The site on this DksA/TraR C4-type zinc finger protein from the Terrabacteria group posed a problem of mixed chemistry. Its exposed hydrophobic side chains lay among many acidic residues and several arginines, so a binder had to cover the greasy patches while accommodating the charges around them.

Target sequence: MEATKISELRRALEQRQTEIQAEVDRMGDEIRSIGQDQGDEKGSLGNHFAEDGTNVTEAERLSTIGDDLREVLAQIEGAIGRLDDGTYGACQRCGKPINPERLEAFPYVAYDIDCQTILERENALRAGR

Starting minibinder, 84 residues: SEEKRERIRPEFEKLLEKQEGVLAEMERSGHPRAKEARKYYDKVEKMVEEPDFDSLDVIDVLRKLAKALGGSPAELDILAVRLR

Computed backbone of the complex, before any changes:
Amino acid sequence: MEATKISELRRALEQRQTEIQAEVDRMGDEIRSIGQDQGDEKGSLGNHFAEDGTNVTEAERLSTIGDDLREVLAQIEGAIGRLDDGTYGACQRCGKPINPERLEAFPYVAYDIDCQTILERENALRAGR
Amino acid sequence: SEEKRERIRPEFEKLLEKQEGVLAEMERSGHPRAKEARKYYDKVEKMVEEPDFDSLDVIDVLRKLAKALGGSPAELDILAVRLR
């Protein structure tokens, strides 16, 4: 792979990493804000009708999204590492070249589509679904 | 709202353009997932043509498309959070 292409790809991955990290941080701040609102409820109102259930559900939703985005961040970090060690574009399971169109759409992927499919099936069996 | 739809429509169109290449390659090679991915691709393309499309519904189908193409659906969650 040409050095200019590697530089462009690294910059794009780093920019996306920064964007996603900012969203994860923003969601973390929102989750902490929800917790502070619940912790500030006190005094004679100590009721259990509070919108606490709604806040907890939103906090759980944001937490789940944040976990999924952290997984994408890990994939991006892995892709940058592979650019640095010269293995970018090779499937990390079988070693075959990953299709260029696939890498254009999903530059962080570590596996070709066939190996990705196998790994998805293995993960589904391990989770019992 | 119509304002949110107009802001996000270019993002949906950009995503479709970017993913069409990988979908076409899967179709050329006869990959088993190509038919499902084409179904979701065509659905999103049709949905965004509607003047009153529901952005969250489009994002849900885009997540299925990304998964069928072997990418991560998680990036679409950023768009969903921004629409709240």

All structures and outcomes here were computed, with designs judged at the modelled interface, and none was measured. Every swap refers to the binder, and each design was compared with the parent sequence, meaning the best design up to that point.

## Design 1: R33Q + E75R

The R33Q + E75R variant was predicted to be strongly detrimental. In binder helix 2, R33 had rested on target I113, hydrogen-bonded to T117 and formed a salt bridge with E120; glutamine kept only the hydrogen bond. In helix 4, E75 had paired with target R16 and lain against Y108, whereas arginine found no stable partner. The binder also shifted position. Losing the charge pairs was a plausible cause, though neither swap could be blamed alone.

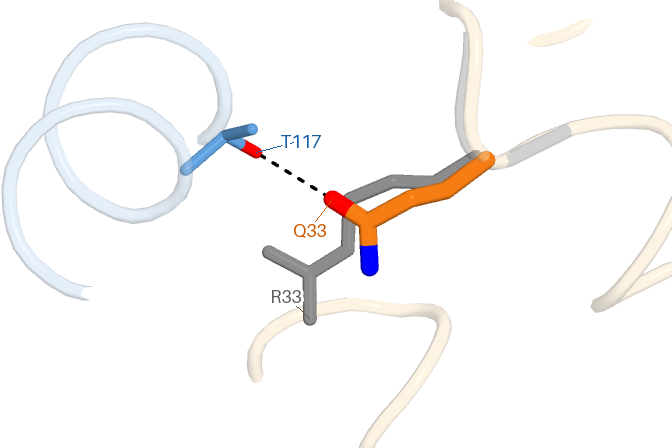
R33Q near target T117, with the old binder overlaid on the new pose, the old side chain in gray, the new one in orange and target residues in blue. In every panel, a dashed line is a polar contact in that particular model; the description keeps to bonds found in a majority of the models.

## Design 2: E25M + H31L + R33K

Versus the parent sequence, E25M + H31L + R33K was predicted to be a much weaker binder. Methionine in helix 1 preserved the contact with target N99. In the following loop, H31 had touched target I113 and hydrogen-bonded to D114, but leucine only grazed them. K33 held none of arginine's contacts, suggesting that positive charge alone could not replace the longer reach and multiple hydrogen-bond donors of arginine.

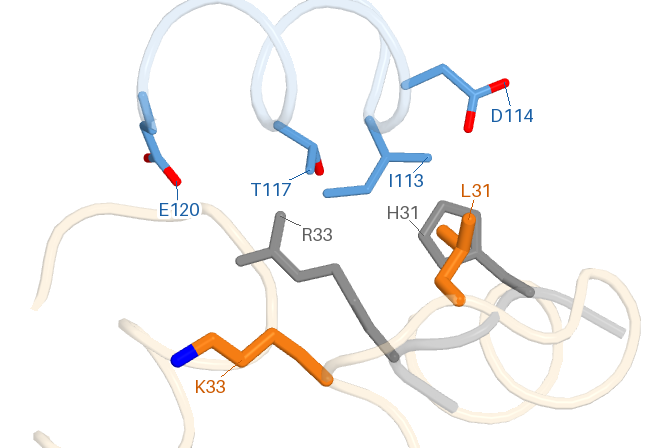
R33K and H31L beside target I113, D114, T117 and E120.

## Design 3: R33E + G70S + E75Q

R33E + G70S + E75Q heavily disfavored binding in the model. Neither E33 nor Q75 kept a lasting contact, so the salt bridges to target E120 and R16 disappeared. In the loop after binder helix 3, S70 retained glycine's backbone hydrogen bond to target R102 and added contacts with I113, Q116 and T117. Whatever these contributed, they did not rescue the combination.

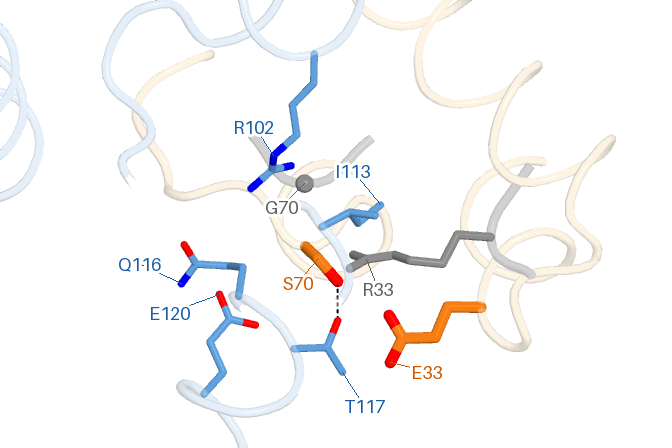
G70S and R33E with target R102, I113, Q116, T117 and E120.

## Design 4: V22I + H31R

V22I + H31R yielded a binder expected to grip the target about as firmly as the parent sequence. In helix 1, valine had lain against target R102 and A105, while isoleucine touched E101 and R102. R31 stayed on target I113 and turned the hydrogen bond with D114 into a salt bridge. The swaps could have been individually neutral or could have cancelled, and neither was carried forward.

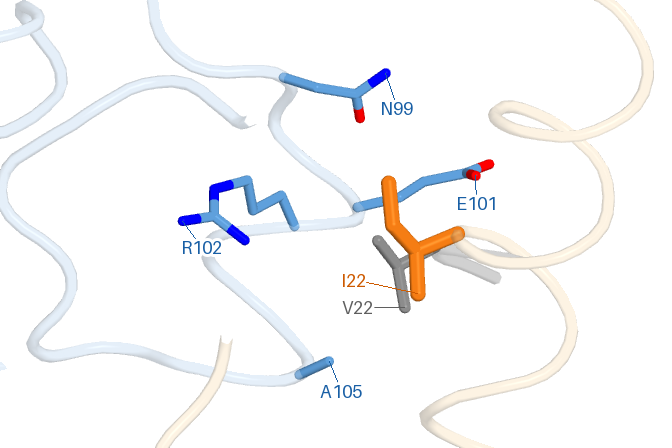
V22I among target N99, E101, R102 and A105.

## Design 5: H31R

With H31R alone, predicted affinity rose. Arginine again kept the contact with target I113 and paired with D114, and a full positive charge probably suited that acid. The comparison also implied that V22I had offset this gain in the previous design. H31R entered the parent sequence.

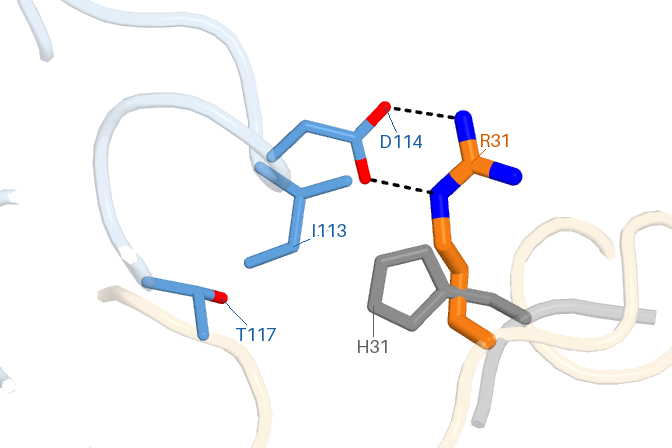
H31R beside target I113, D114 and T117.

## Design 6: V22H + D77S

The V22H + D77S mutant looked like an improvement in the prediction. Histidine kept valine's contacts with target E101, R102 and A105, reached F106 and hydrogen-bonded to R102. In helix 4, serine gave up most of the contact with target I65 but removed a negative charge close to target D68. Elsewhere, binder K18 gained a salt bridge to target E104, while binder S72 left target Y108. Either the better-fitting ring or relief of repulsion could have helped, and both swaps were kept.

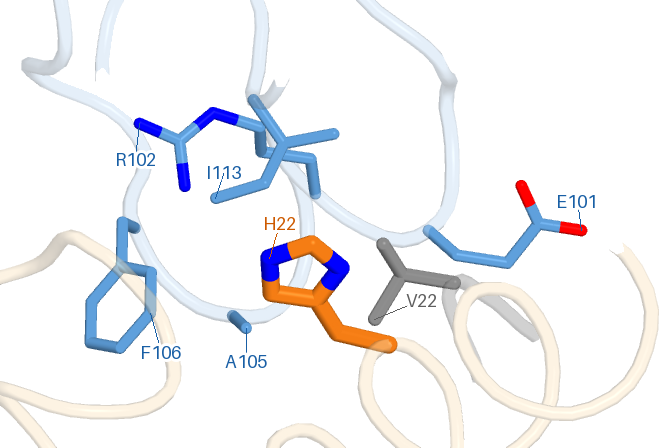
V22H with target E101, R102, A105, F106 and I113.

## Design 7: E25S

The E25S variant was computed to be inconsequential. Serine preserved the hydrogen bond to target N99, although both this position and binder H22 lost touch with target E101. Those contacts apparently mattered little, or their loss was balanced by removing an acid beside an acid. The parent sequence kept E25.

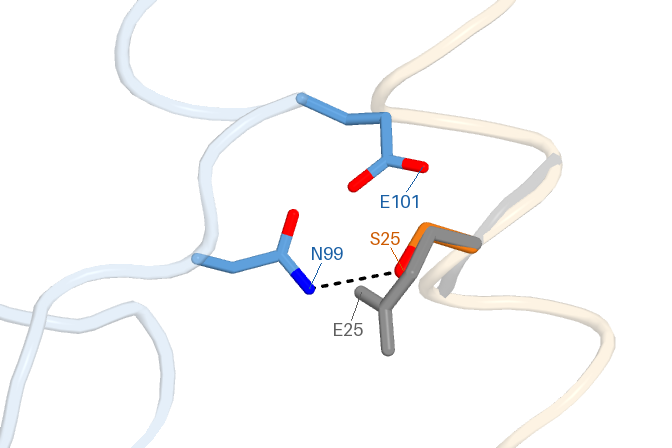
E25S next to target N99 and E101.

## Design 8: R33W + K67Y

Against the parent sequence, R33W + K67Y was predicted to bind far more weakly. Tryptophan maintained none of arginine's contacts with target I113, T117 and E120. In helix 3, K67 had only brushed target E120, and tyrosine instead hydrogen-bonded to target D68. The result fitted a need for arginine at 33, though that swap again had company.

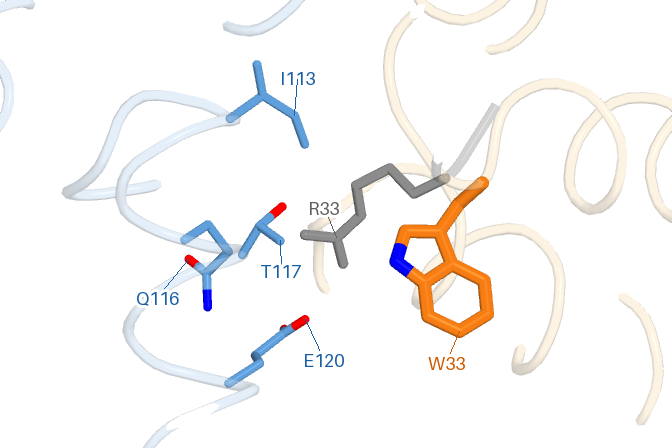
R33W near target I113, Q116, T117 and E120.

## Design 9: H22N + I59M

H22N + I59M disfavored modelled binding. Asparagine still touched target E101, R102 and A105, but lacked histidine's contact with F106 and its hydrogen bond to R102. In helix 3, I59 had rested on target I65, and the more flexible methionine did not settle there. Either loss could have accounted for the decline.

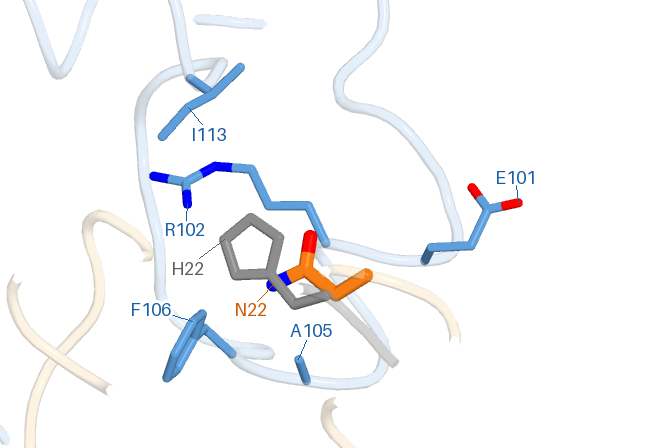
H22N among target E101, R102, A105, F106 and I113.

## Design 10: R63T

R63T gave a binder expected to hold the target less firmly. From helix 3, arginine had lain against target T64 and formed a salt bridge with D68; the short, neutral threonine engaged neither. Binder K18 also lost its distant pairing with target E104. This single swap supported keeping a long, positive side chain opposite target D68.

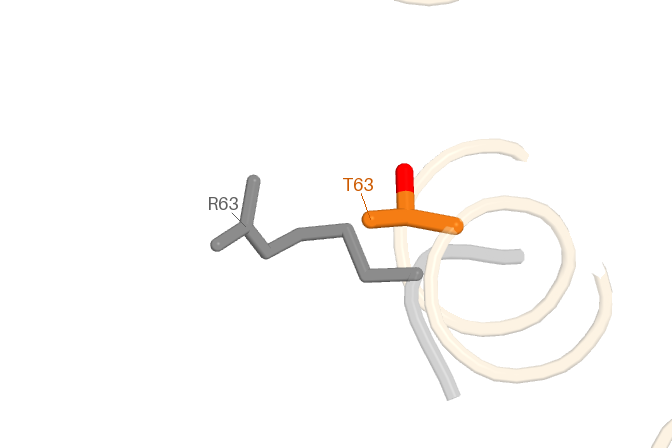
R63T, with the old binder overlaid on the new pose and no target residue close enough to be drawn.

## Design 11: H22Y + R31H + V81L

With H22Y + R31H + V81L introduced, computed affinity rose. Tyrosine lay against target E101 and R102, without histidine's other contacts. Position 31 reverted to a hydrogen bond with target D114, undoing a swap that had helped on its own. In helix 4, valine had touched target M27, and the longer leucine spanned both M27 and I65. Fuller coverage of that hydrophobic patch was a reasonable explanation, but no variant isolated it. All three swaps passed into the parent sequence.

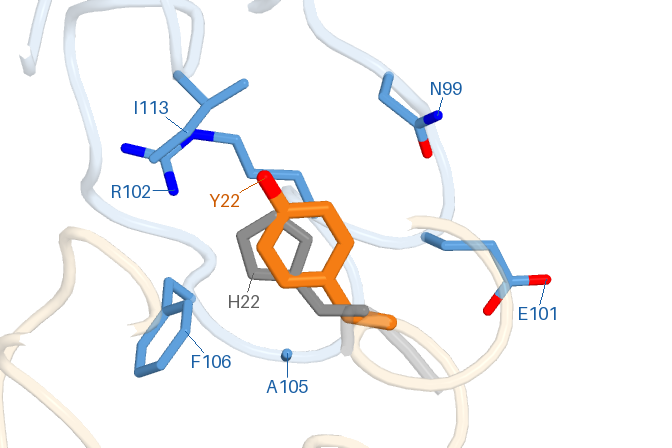
H22Y with target N99, E101, R102, A105, F106 and I113.

## Design 12: K18F + L69F

In the model, K18F + L69F looked like a long step backward. Phenylalanine at 18 in helix 1 gave up lysine's salt bridge and scarcely reached target E104. At binder position 69 in helix 3, phenylalanine kept leucine's backbone hydrogen bond to target R102 and its contact with F106. However, binder P73, A74 and E75 each lost a contact, so the larger ring may have unsettled the start of helix 4.

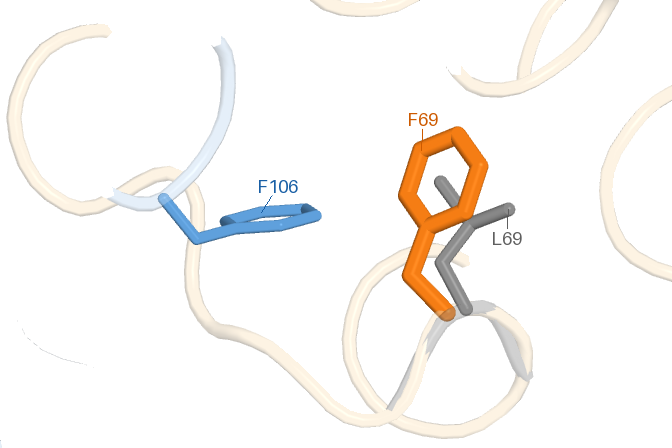
Binder L69F against target F106.

## Design 13: A74G

The A74G variant was predicted to be detrimental. Near the start of helix 4, alanine's methyl group had nestled against target L69 and V72, which glycine hardly touched. Neighboring binder E75 also lost its packing against target Y108. Even this small hydrophobic contact seemed to matter, and glycine may also have loosened the helix.

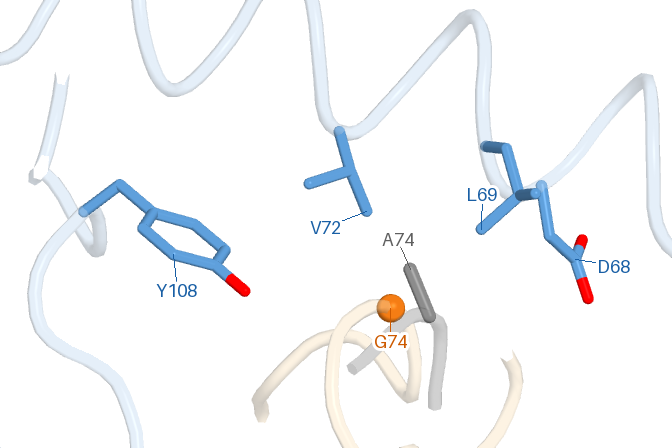
A74G beside target D68, L69, V72 and Y108.

## Design 14: G70D

Relative to the parent sequence, G70D was expected to be a far weaker binder. Aspartate kept the backbone hydrogen bond to target R102, added a salt bridge to it and touched I113 and Q116. It also brought negative charge close to target E120, and binder R33 lost its salt bridge to that residue. The new ion pair apparently could not pay for the repulsion and the disrupted one.

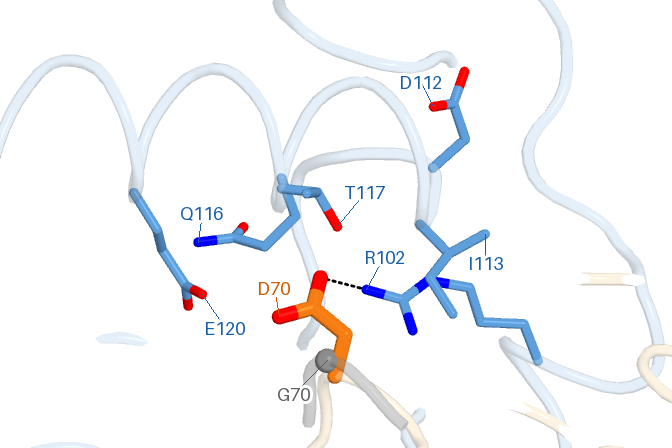
G70D among target R102, D112, I113, Q116, T117 and E120.

## Design 15: H31F + I59T

H31F + I59T worked against predicted binding. Phenylalanine touched target I113 and D114 but could not supply histidine's hydrogen bond to the acid. Threonine still met target I65, though with less hydrophobic surface than isoleucine. Binder A74 and E75 also lost contacts, leaving several possible causes.

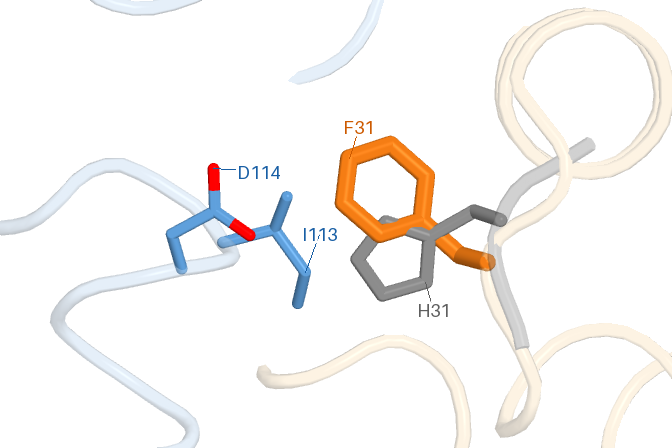
H31F against target I113 and D114.

## Design 16: S72N

S72N yielded a binder modelled to grip about as firmly as the parent sequence. In the loop before helix 4, serine had only skimmed the target. Asparagine hydrogen-bonded to target E71 and the backbone of D68, and touched V72. The added contacts did not explain the flat result, though such bonds may simply have replaced bonds to water. S72 stayed.

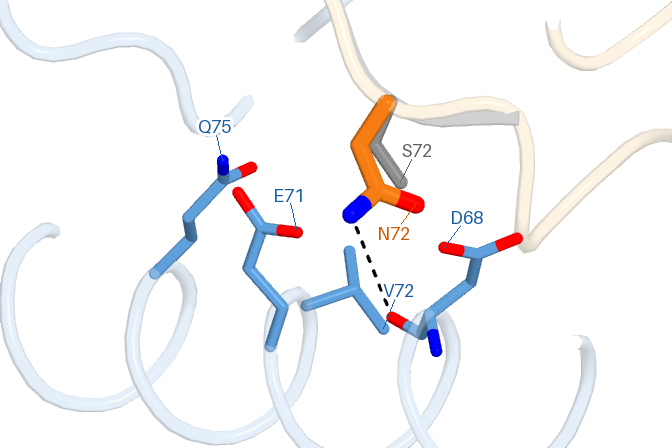
S72N near target D68, E71, V72 and Q75.

## Design 17: Y22W + H31F + D57Y

With Y22W + H31F + D57Y, predicted affinity fell. Tryptophan spread beyond target E101 and R102 to N99, F106 and I113. F31 again lacked the hydrogen bond to target D114, and Y57 in helix 3 abandoned aspartate's salt bridge with target R61 without finding another partner. The polar losses may have outweighed the wider packing, leaving tryptophan's own effect unresolved.

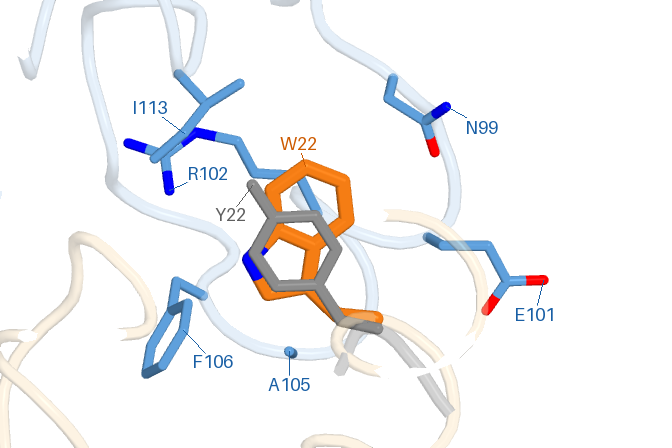
Y22W with target N99, E101, R102, A105, F106 and I113.

## Design 18: L69M + R82V

The L69M + R82V mutant looked like a setback by computation. Methionine preserved the binder's contact with target F106 and its backbone hydrogen bond to R102. Near the end of helix 4, R82 had paired with target E23 while sitting close to the like-charged R16, and valine engaged neither. The lost salt bridge was the more evident suspect, although the swaps were not separated.

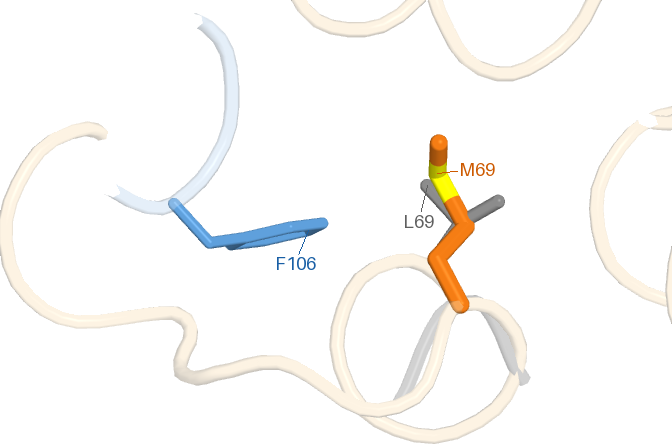
Binder L69M beside target F106.

## What the predictions favored

The best sequence overall came from design 11 and differed from the start by V22Y + D77S + V81L. It was predicted to bind far better than the starting design, with a confidently modelled interface.

Final sequence: SEEKRERIRPEFEKLLEKQEGYLAEMERSGHPRAKEARKYYDKVEKMVEEPDFDSLDVIDVLRKLAKALGGSPAELSILALRLR

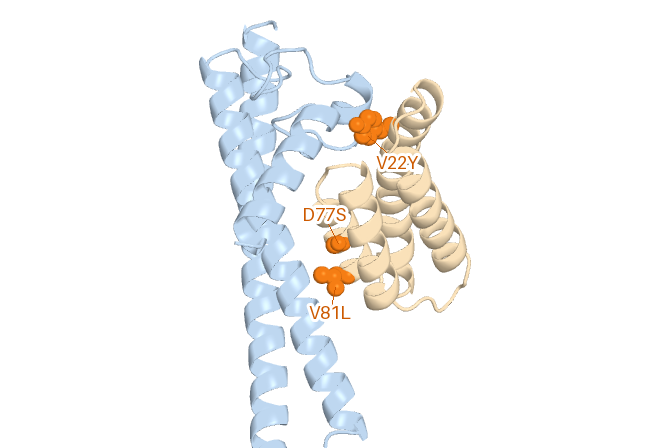
The whole final complex, with the target in pale blue, the binder in pale orange and side chains that differ from the start as orange spheres.

The predictions favored hydrophobic contacts framed by matched charges. Binder I59, A74, I78 and L81 covered the helical patch of target I20, M27, I65, L69 and V72, and even removing the methyl group of A74 was costly. Binder L69 met target F106, while the backbone at binder positions 69 and 70 held target R102. Both advances involving position 22 placed histidine or tyrosine against target E101 and R102, always alongside other swaps.

Among the charges, the model favored binder R33 opposite target E120: every replacement occurred in a much poorer design, though none was tested alone. Binder R63 opposite target D68 had direct support, and position 31 did best with histidine or arginine, able to donate a hydrogen bond to target D114. Evidence came only from combined swaps for the binder's K18, D57, E75 and R82, paired respectively with target E104, R61, R16 and E23. Binder D60 and R84 formed further salt bridges but were never varied, while positions 25 and 72 tolerated the polar swaps tried alone.

The predictions argued for keeping glycine at 70 and, less certainly, for leaving no acid at 77 beside target D68. Above all, they favored avoiding negative charge near target E120 and avoiding swaps that gained contacts at the expense of the established charge pairs.